# Shaping a minibinder for a DinB-like protein

The surface this binder covers is a patch of helices and loops on a DinB-like domain-containing protein from Chloroflexota. All structures and binding effects described here come from computation, and none has been measured in a laboratory.

Target sequence, possibly one domain of the protein: MGVGTISNAVYDRIGGVLERALTGLTLEQLTTQPAGPESNPIGWVAWHLARTQDHNYSILLNKPSLWVEKKWHEQFNLPENTGTGNGDSLEIVRAFDPINSDMLLSYFKAARERSREFLDNLTEEDLDSPSPESMRERDQILKVTIARVTGDLMQHIGQIAYIRGLVDEHGWYGA

Starting binder, a helical miniprotein of 71 residues: SLEEMVEKFIELIEGIDPDDEEGIDEVADKLFNIGDPAEKDALIRAIRKRISPEYRSIFMEIVELSAAKKN

Co-folded model of the target and the binder:
Amino acid sequence: MGVGTISNAVYDRIGGVLERALTGLTLEQLTTQPAGPESNPIGWVAWHLARTQDHNYSILLNKPSLWVEKKWHEQFNLPENTGTGNGDSLEIVRAFDPINSDMLLSYFKAARERSREFLDNLTEEDLDSPSPESMRERDQILKVTIARVTGDLMQHIGQIAYIRGLVDEHGWYGA
Amino acid sequence: SLEEMVEKFIELIEGIDPDDEEGIDEVADKLFNIGDPAEKDALIRAIRKRISPEYRSIFMEIVELSAAKKN
């Protein structure tokens, strides 16, 4: 049993929650801002979750991102050089087209294969190793990088679960 | 009206040459100069719903350029 076992269980739980949250949502539900006009829509947060996992674990594996290598950018009708969504203005967030729930889930599943590959091969000796150079402004030590990335994804799945509760049945009373 | 602005912007975007940097920037200026944030946000969402998929990348570039502009 490797040192990545608990982390893999966390990512599997994130995937299960994401599937339950997104399954059956319409494009309107994916793009609405039920927490207010300055809040992120669930579809954007789900894309950001998958894109961030792809980005970070591709760097950790020293591989091109799936966004580029597997042409996920084409599936979302976006350029190869699209960022992770960090720092995007509300205008960009509102303009974002998540396509549909199945597309978002498929991209997450692809990104999950990157995190699984990395975590399955993680050794105890690796934990105190330096992080990749490009990540060292944030974290110097690999175990801290893994904790930060995992925590960021947990924060986003928490946001998704909250938004999902606001989307369902909102406005169904009609007046 | 919002519908008139949406139609105008879609016509501008769907007629644009992707290599025409000046033309793209001119549309970004038009979007930037919509002073009312609520009106701009409604416009962006309405364009997103109607824009043809082949022009989505140009639309996103225009939104990004508009958001980066300063007075």

Every substitution is in the binder. Each mutant is built on and compared with the reference, the best design so far. At first this is the starting binder, which has no reliably predicted position on the target.

## Helix 4 and neighbouring helix 3

What does V63F, an aromatic ring in helix 4, do?

Result: The mutant is a poorer predicted binder. Neither design settles into a dependable pose, so contacts cannot explain the difference.

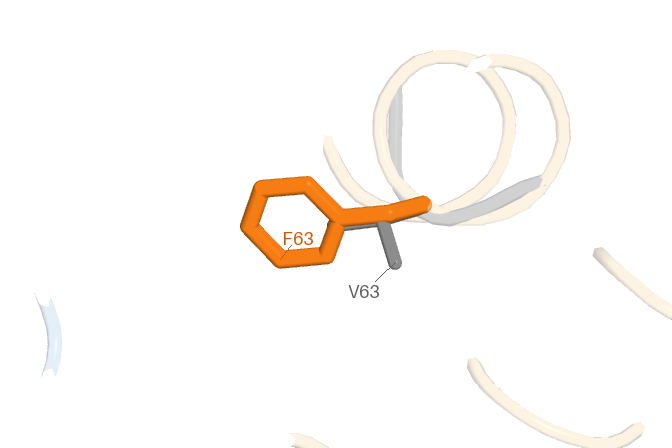
V63F, with no target residue close enough to draw; close-ups show old side chains in gray, new ones in orange and target residues in blue. Each close-up shows one of several predicted models, with close polar atoms joined by dashes; only those that persist from model to model count as bonds in the text.

How does the conservative pair R48K+V63I, in helices 3 and 4, fare?

Result: The modelled interaction gets weaker. Placement stays uncertain, and neither substitution can be blamed alone.

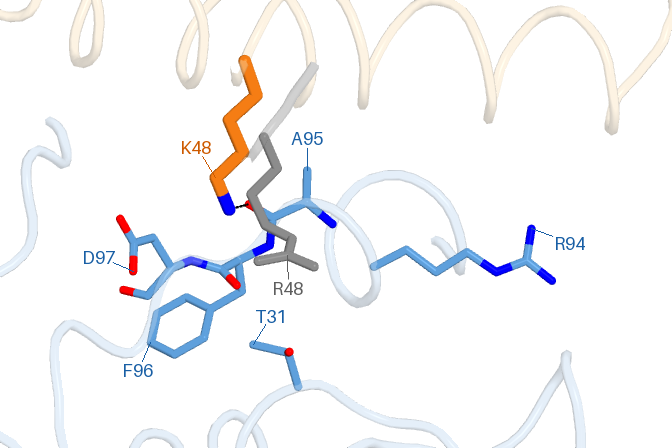
R48K with target Thr31, Arg94, Ala95, Phe96 and Asp97.

What about R48D+M60L, a charge reversal in helix 3 plus a hydrophobic swap in helix 4?

Result: The pair is predicted to be damaging. Again there is no trustworthy interface to interpret.

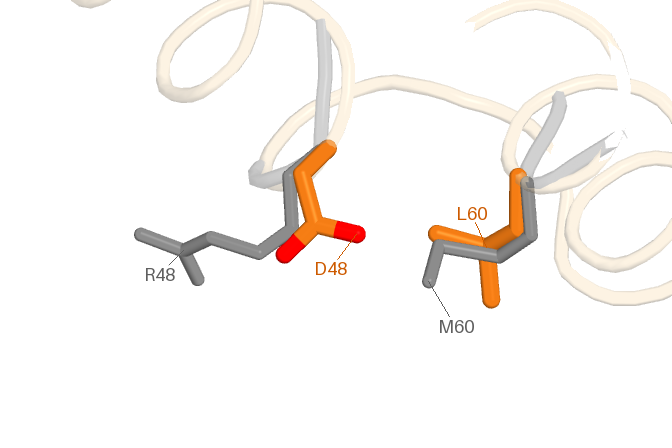
R48D+M60L, with no target residue close enough to draw.

What happens with S57P in helix 4?

Result: The modelled interaction gets stronger, and this mutant becomes the reference. A well-defined pose appears, with Pro57 resting against target loop residues Asn77 and Pro79. Proline offers a nonpolar ring and restricts the backbone, either of which may help seat the helix.

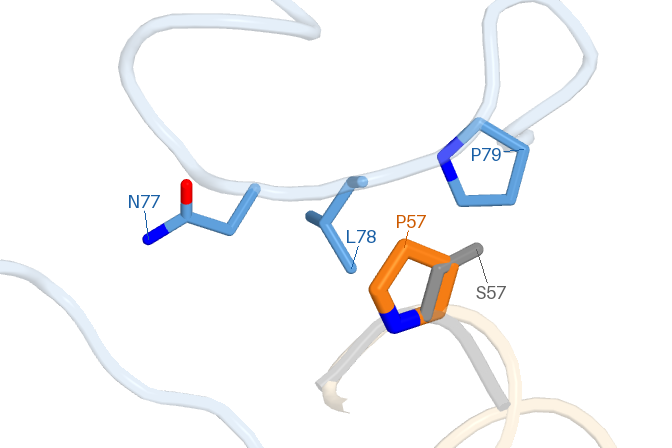
S57P with target Asn77, Leu78 and Pro79.

How does helix 4 respond to the larger side chains of V63I+A67R?

Result: This is a far poorer predicted binder, with no dependable pose. In the reference, Val63 nestles against target Glu91, Ile92 and Ala95, while Ala67 only grazes target Ser89 and Glu91. Crowding is plausible, but the two effects cannot be separated.

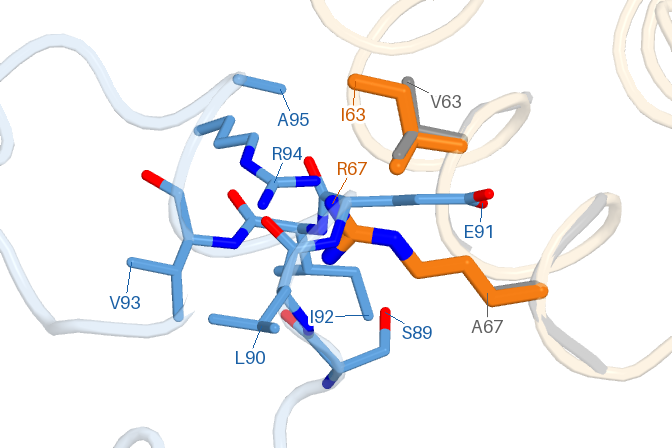
V63I+A67R with target residues Ser89 through Ala95.

## The charged side chains of helices 3 and 4

What follows from K40R+R45L+R48L+S66R, three substitutions in helix 3 and one in helix 4?

Result: The modelled interaction gets much weaker, and the pose becomes uncertain. In the reference, Lys40 forms a salt bridge with target Glu91, which Ser66 brushes, and Arg45 hydrogen-bonds to target Gln33. Arg48 lies against target Thr31, Ala95, Phe96 and Asp97 and hydrogen-bonds to the backbone of target Arg94. Leucine side chains cannot make these hydrogen bonds, which may account for part of the loss.

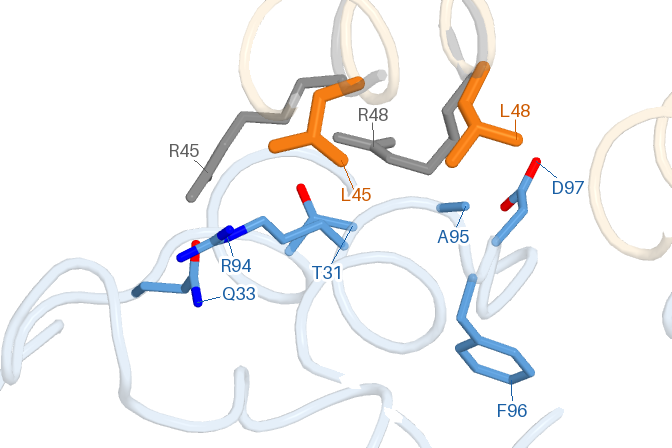
R45L and R48L with target Thr31, Gln33 and Arg94 through Asp97.

What is the effect of K49H in helix 3?

Result: It is predicted to be severely damaging. Lys49 forms a salt bridge with target Glu28, whereas the mutant has no reliable placement. Histidine is shorter and mostly neutral, so it probably cannot sustain that pairing.

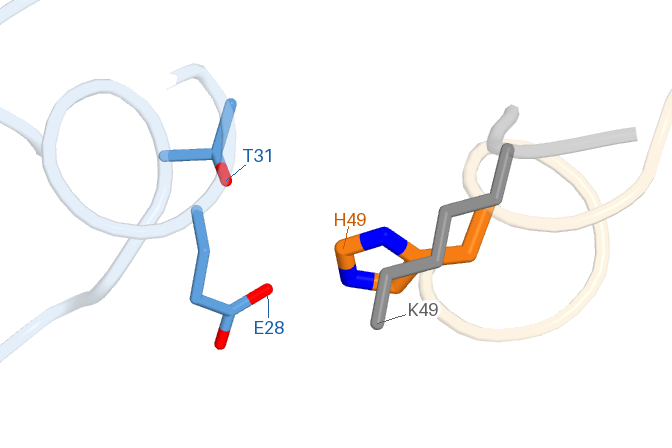
K49H with target Glu28 and Thr31.

What does R45K, one positive residue for another in helix 3, do?

Result: It gives a better predicted binder and a new reference. Like arginine, Lys45 hydrogen-bonds to target Gln33 and lies against target Arg94, despite their like charges. Binder Arg48 gains a hydrogen bond to target Thr31, though this does not persist in later references. The slimmer lysine may simply fit more easily.

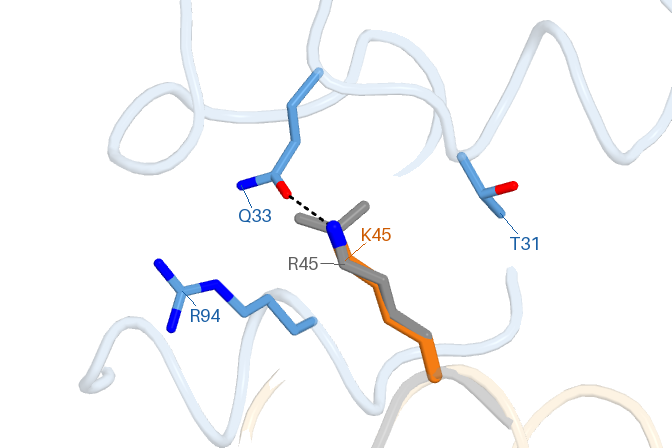
R45K with target Thr31, Gln33 and Arg94.

How does D41G+R56K, spanning helices 3 and 4, compare?

Result: The pair is predicted to be advantageous and is carried forward. Lys56 keeps the arginine's contact with target Asn77 and its salt bridge to target Asp97. Gly41 gives up the aspartate's salt bridge to target Arg94 and hardly reaches that residue. The contacts do not explain the gain, but that bridge appears dispensable.

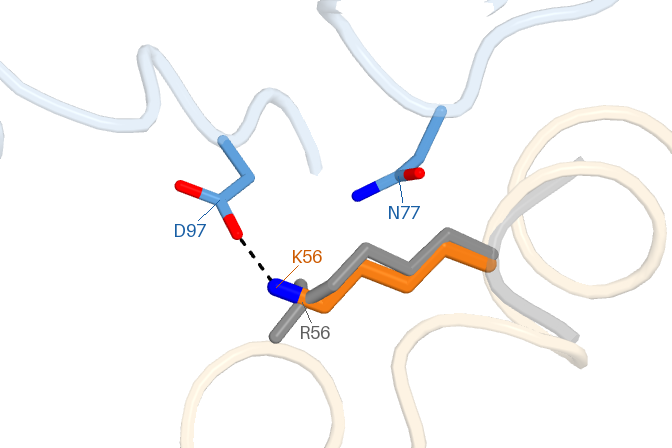
R56K with target Asn77 and Asp97.

What comes of K40Y+R48A+V63N+A67Y, across the same two helices?

Result: The mutant is a much poorer predicted binder and cannot be placed with confidence. It removes the charge that pairs with target Glu91 and most of binder Arg48's side chain. It also puts a polar amide where Val63 meets target Ile92 and Ala95, and a large ring where Ala67 skims the surface. Any of these could contribute.

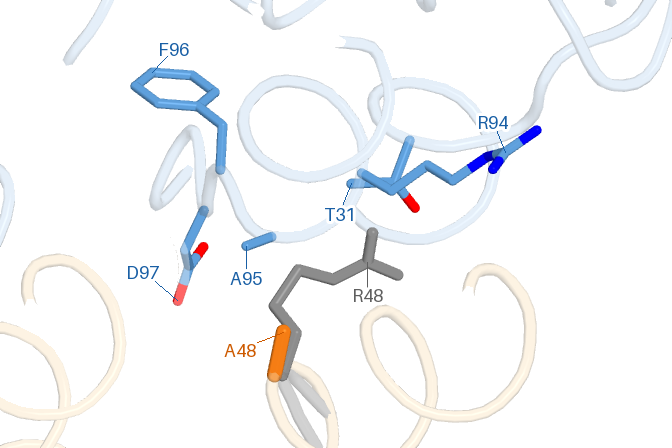
R48A with target Thr31 and Arg94 through Asp97.

## The periphery of the interface

What does I51L+P53A+E61Q+I62V do to helix 4 and the loop before it?

Result: The modelled interaction gets stronger, and all four substitutions enter the reference. Binder positions 51 and 62 make no lasting target contact before or after. Ala53 grazes target Asn77 as the proline did, and Gln61 now just reaches target Pro79. Binder Lys56 loses its packing on target Asn77, as does Met60 on target Phe96. These contacts leave the gain unexplained; it may arise within the binder itself.

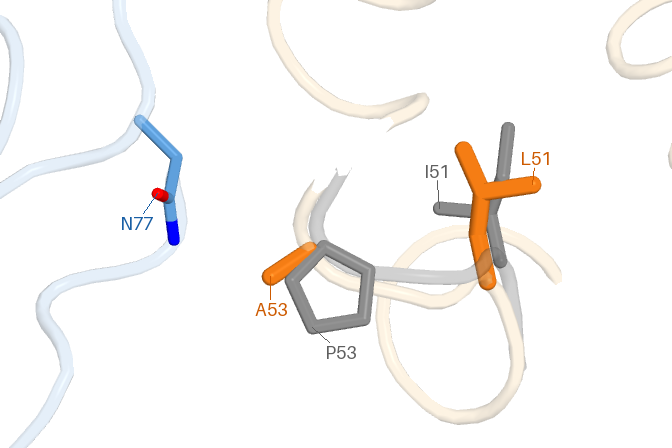
I51L and P53A with target Asn77.

How does M5L+K30L+E64M+A67V, spread over helices 1, 2 and 4, fare?

Result: It is predicted to be tolerated, with about the same interaction, and the reference stays. Binder positions 5 and 30 remain off the interface. Met64 touches target Ile92 as the glutamate did, and binder Met60 now joins it. Val67 sits more snugly than alanine against target Ser89, Glu91 and Ile92. Extra packing need not bring a net gain.

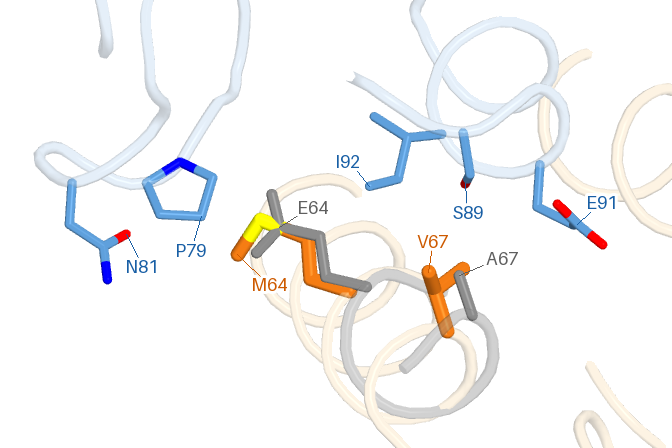
E64M and A67V with target Pro79, Asn81, Ser89, Glu91 and Ile92.

## The surface around target Glu91, Ala95 and Asp97

What happens with K40D, a charge reversal in helix 3?

Result: The modelled interaction gets weaker. Lys40's packing and salt bridge with target Glu91 disappear, and Asp40 only brushes target Pro37 and Arg94. Binder Lys70 pairs with Glu91 instead and binder Ala67 packs against it, apparently without making up the loss.

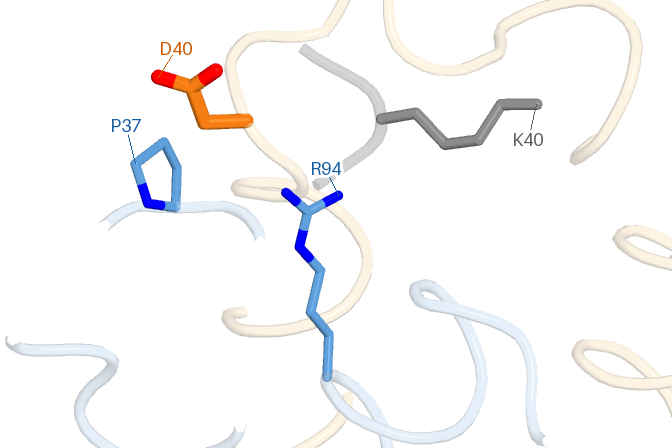
K40D with target Pro37 and Arg94.

What about A53N+K56N, two amides in helix 4?

Result: The pair is predicted to be highly damaging. Both asparagines lie against target Asn77, which Ala53 only grazed, but Lys56's packing and salt bridge with target Asp97 are gone. Losing that charge pair is the likeliest cause, although neither substitution is tested alone.

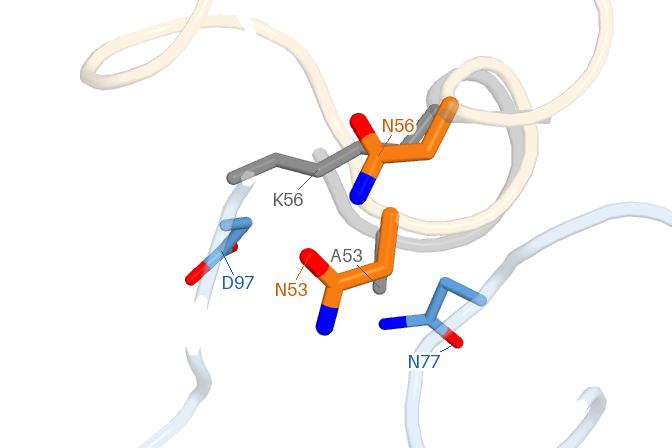
A53N+K56N with target Asn77 and Asp97.

How does F59Q in helix 4 compare with the reference?

Result: It is a far poorer predicted binder, lacking a settled pose. Phe59 covers target Ala95, whose methyl group suits a nonpolar partner. Polar glutamine probably replaces that contact badly and may also loosen the binder's own packing.

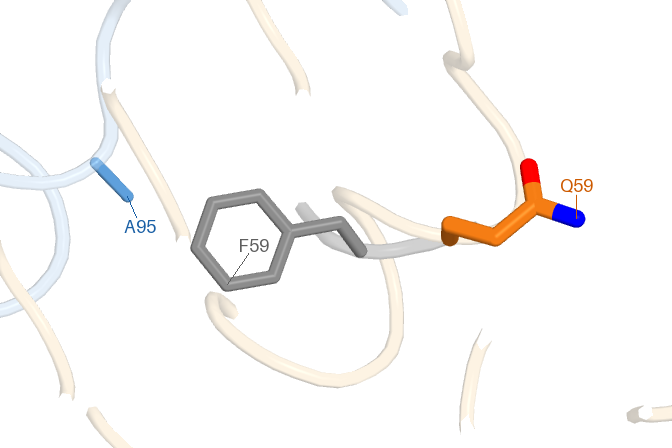
F59Q with target Ala95.

## Helix 3 beside target Glu28 and Thr31

What does an aromatic residue do in K49Y?

Result: The modelled interaction gets weaker. Tyr49 leans on target Leu27 and hydrogen-bonds to target Thr31, but the salt bridge with target Glu28 is lost. Those new contacts may explain why tyrosine costs less than histidine did, while both results suggest that the positive charge matters.

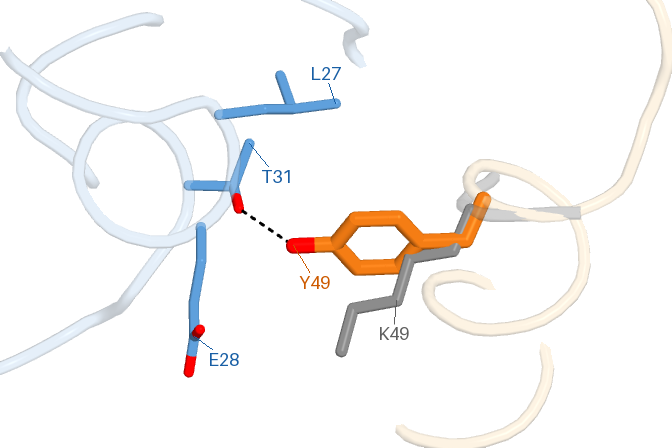
K49Y with target Leu27, Glu28 and Thr31.

What is the effect of R48L on its own?

Result: It is predicted to be damaging. The binder shifts, and Leu48, lacking arginine's broad packing and hydrogen bond to the target backbone, only skims target Asn77 and Leu78. Binder Ile44 leaves target Glu91 and Arg94, and Lys45 loses its bond to target Gln33. Binder Lys45, Lys56 and Met60 gain contacts with target Asp97, Pro79 and Ile92, respectively. Arg48 thus seems to hold the binder in register.

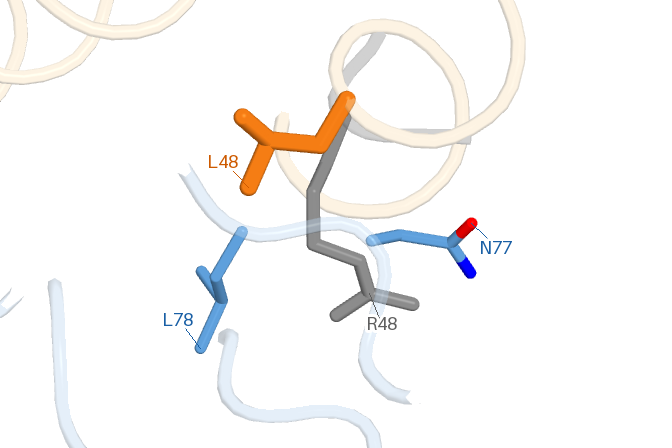
R48L with target Asn77 and Leu78.

## What this target wants from a binder

The best design carries D41G+R45K+I51L+P53A+R56K+S57P+E61Q+I62V. It is a far better predicted binder than the start, with a confidently modelled interface.

Final sequence: SLEEMVEKFIELIEGIDPDDEEGIDEVADKLFNIGDPAEKGALIKAIRKRLSAEYKPIFMQVVELSAAKKN

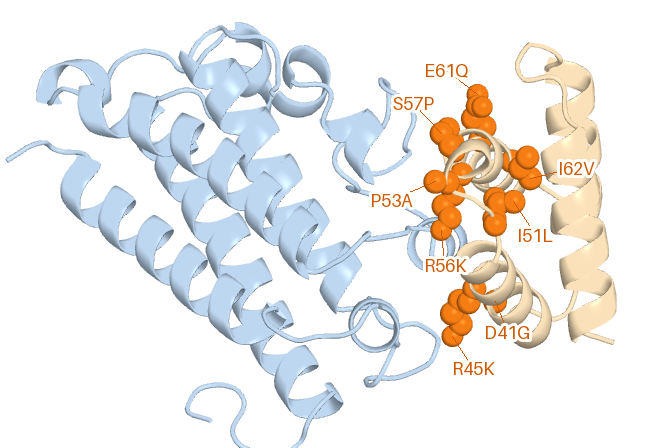
The final complex, with the target in pale blue, the binder in pale orange and side chains that differ from the start as orange spheres.

The predictions favor long, positive side chains facing the target's acids: binder Lys40 for Glu91, Lys49 for Glu28 and Lys56 for Asp97. They also favor arginine at binder position 48, reaching the target backbone at Arg94, and lysine at 45, bonding to target Gln33.

Within this charged rim, they favor nonpolar packing. Binder Ile44, Phe59, Met60 and Val63 surround target Ala95, with Met60 also reaching target Leu78 and Val63 target Ile92. Binder Pro57, whose arrival first defines the pose, rests on target Asn77. Binder positions 64 and 67 appear more forgiving, accepting methionine and valine as part of a larger set.

The predictions argue against neutralizing or reversing the salt-bridging lysines, replacing binder Arg48 or making position 59 polar. Every mutant that alters binder Val63 also fares worse, though usually alongside other substitutions. Added contacts elsewhere are not predicted to repay the loss of a well-placed charge pair at binder positions 40, 49 or 56.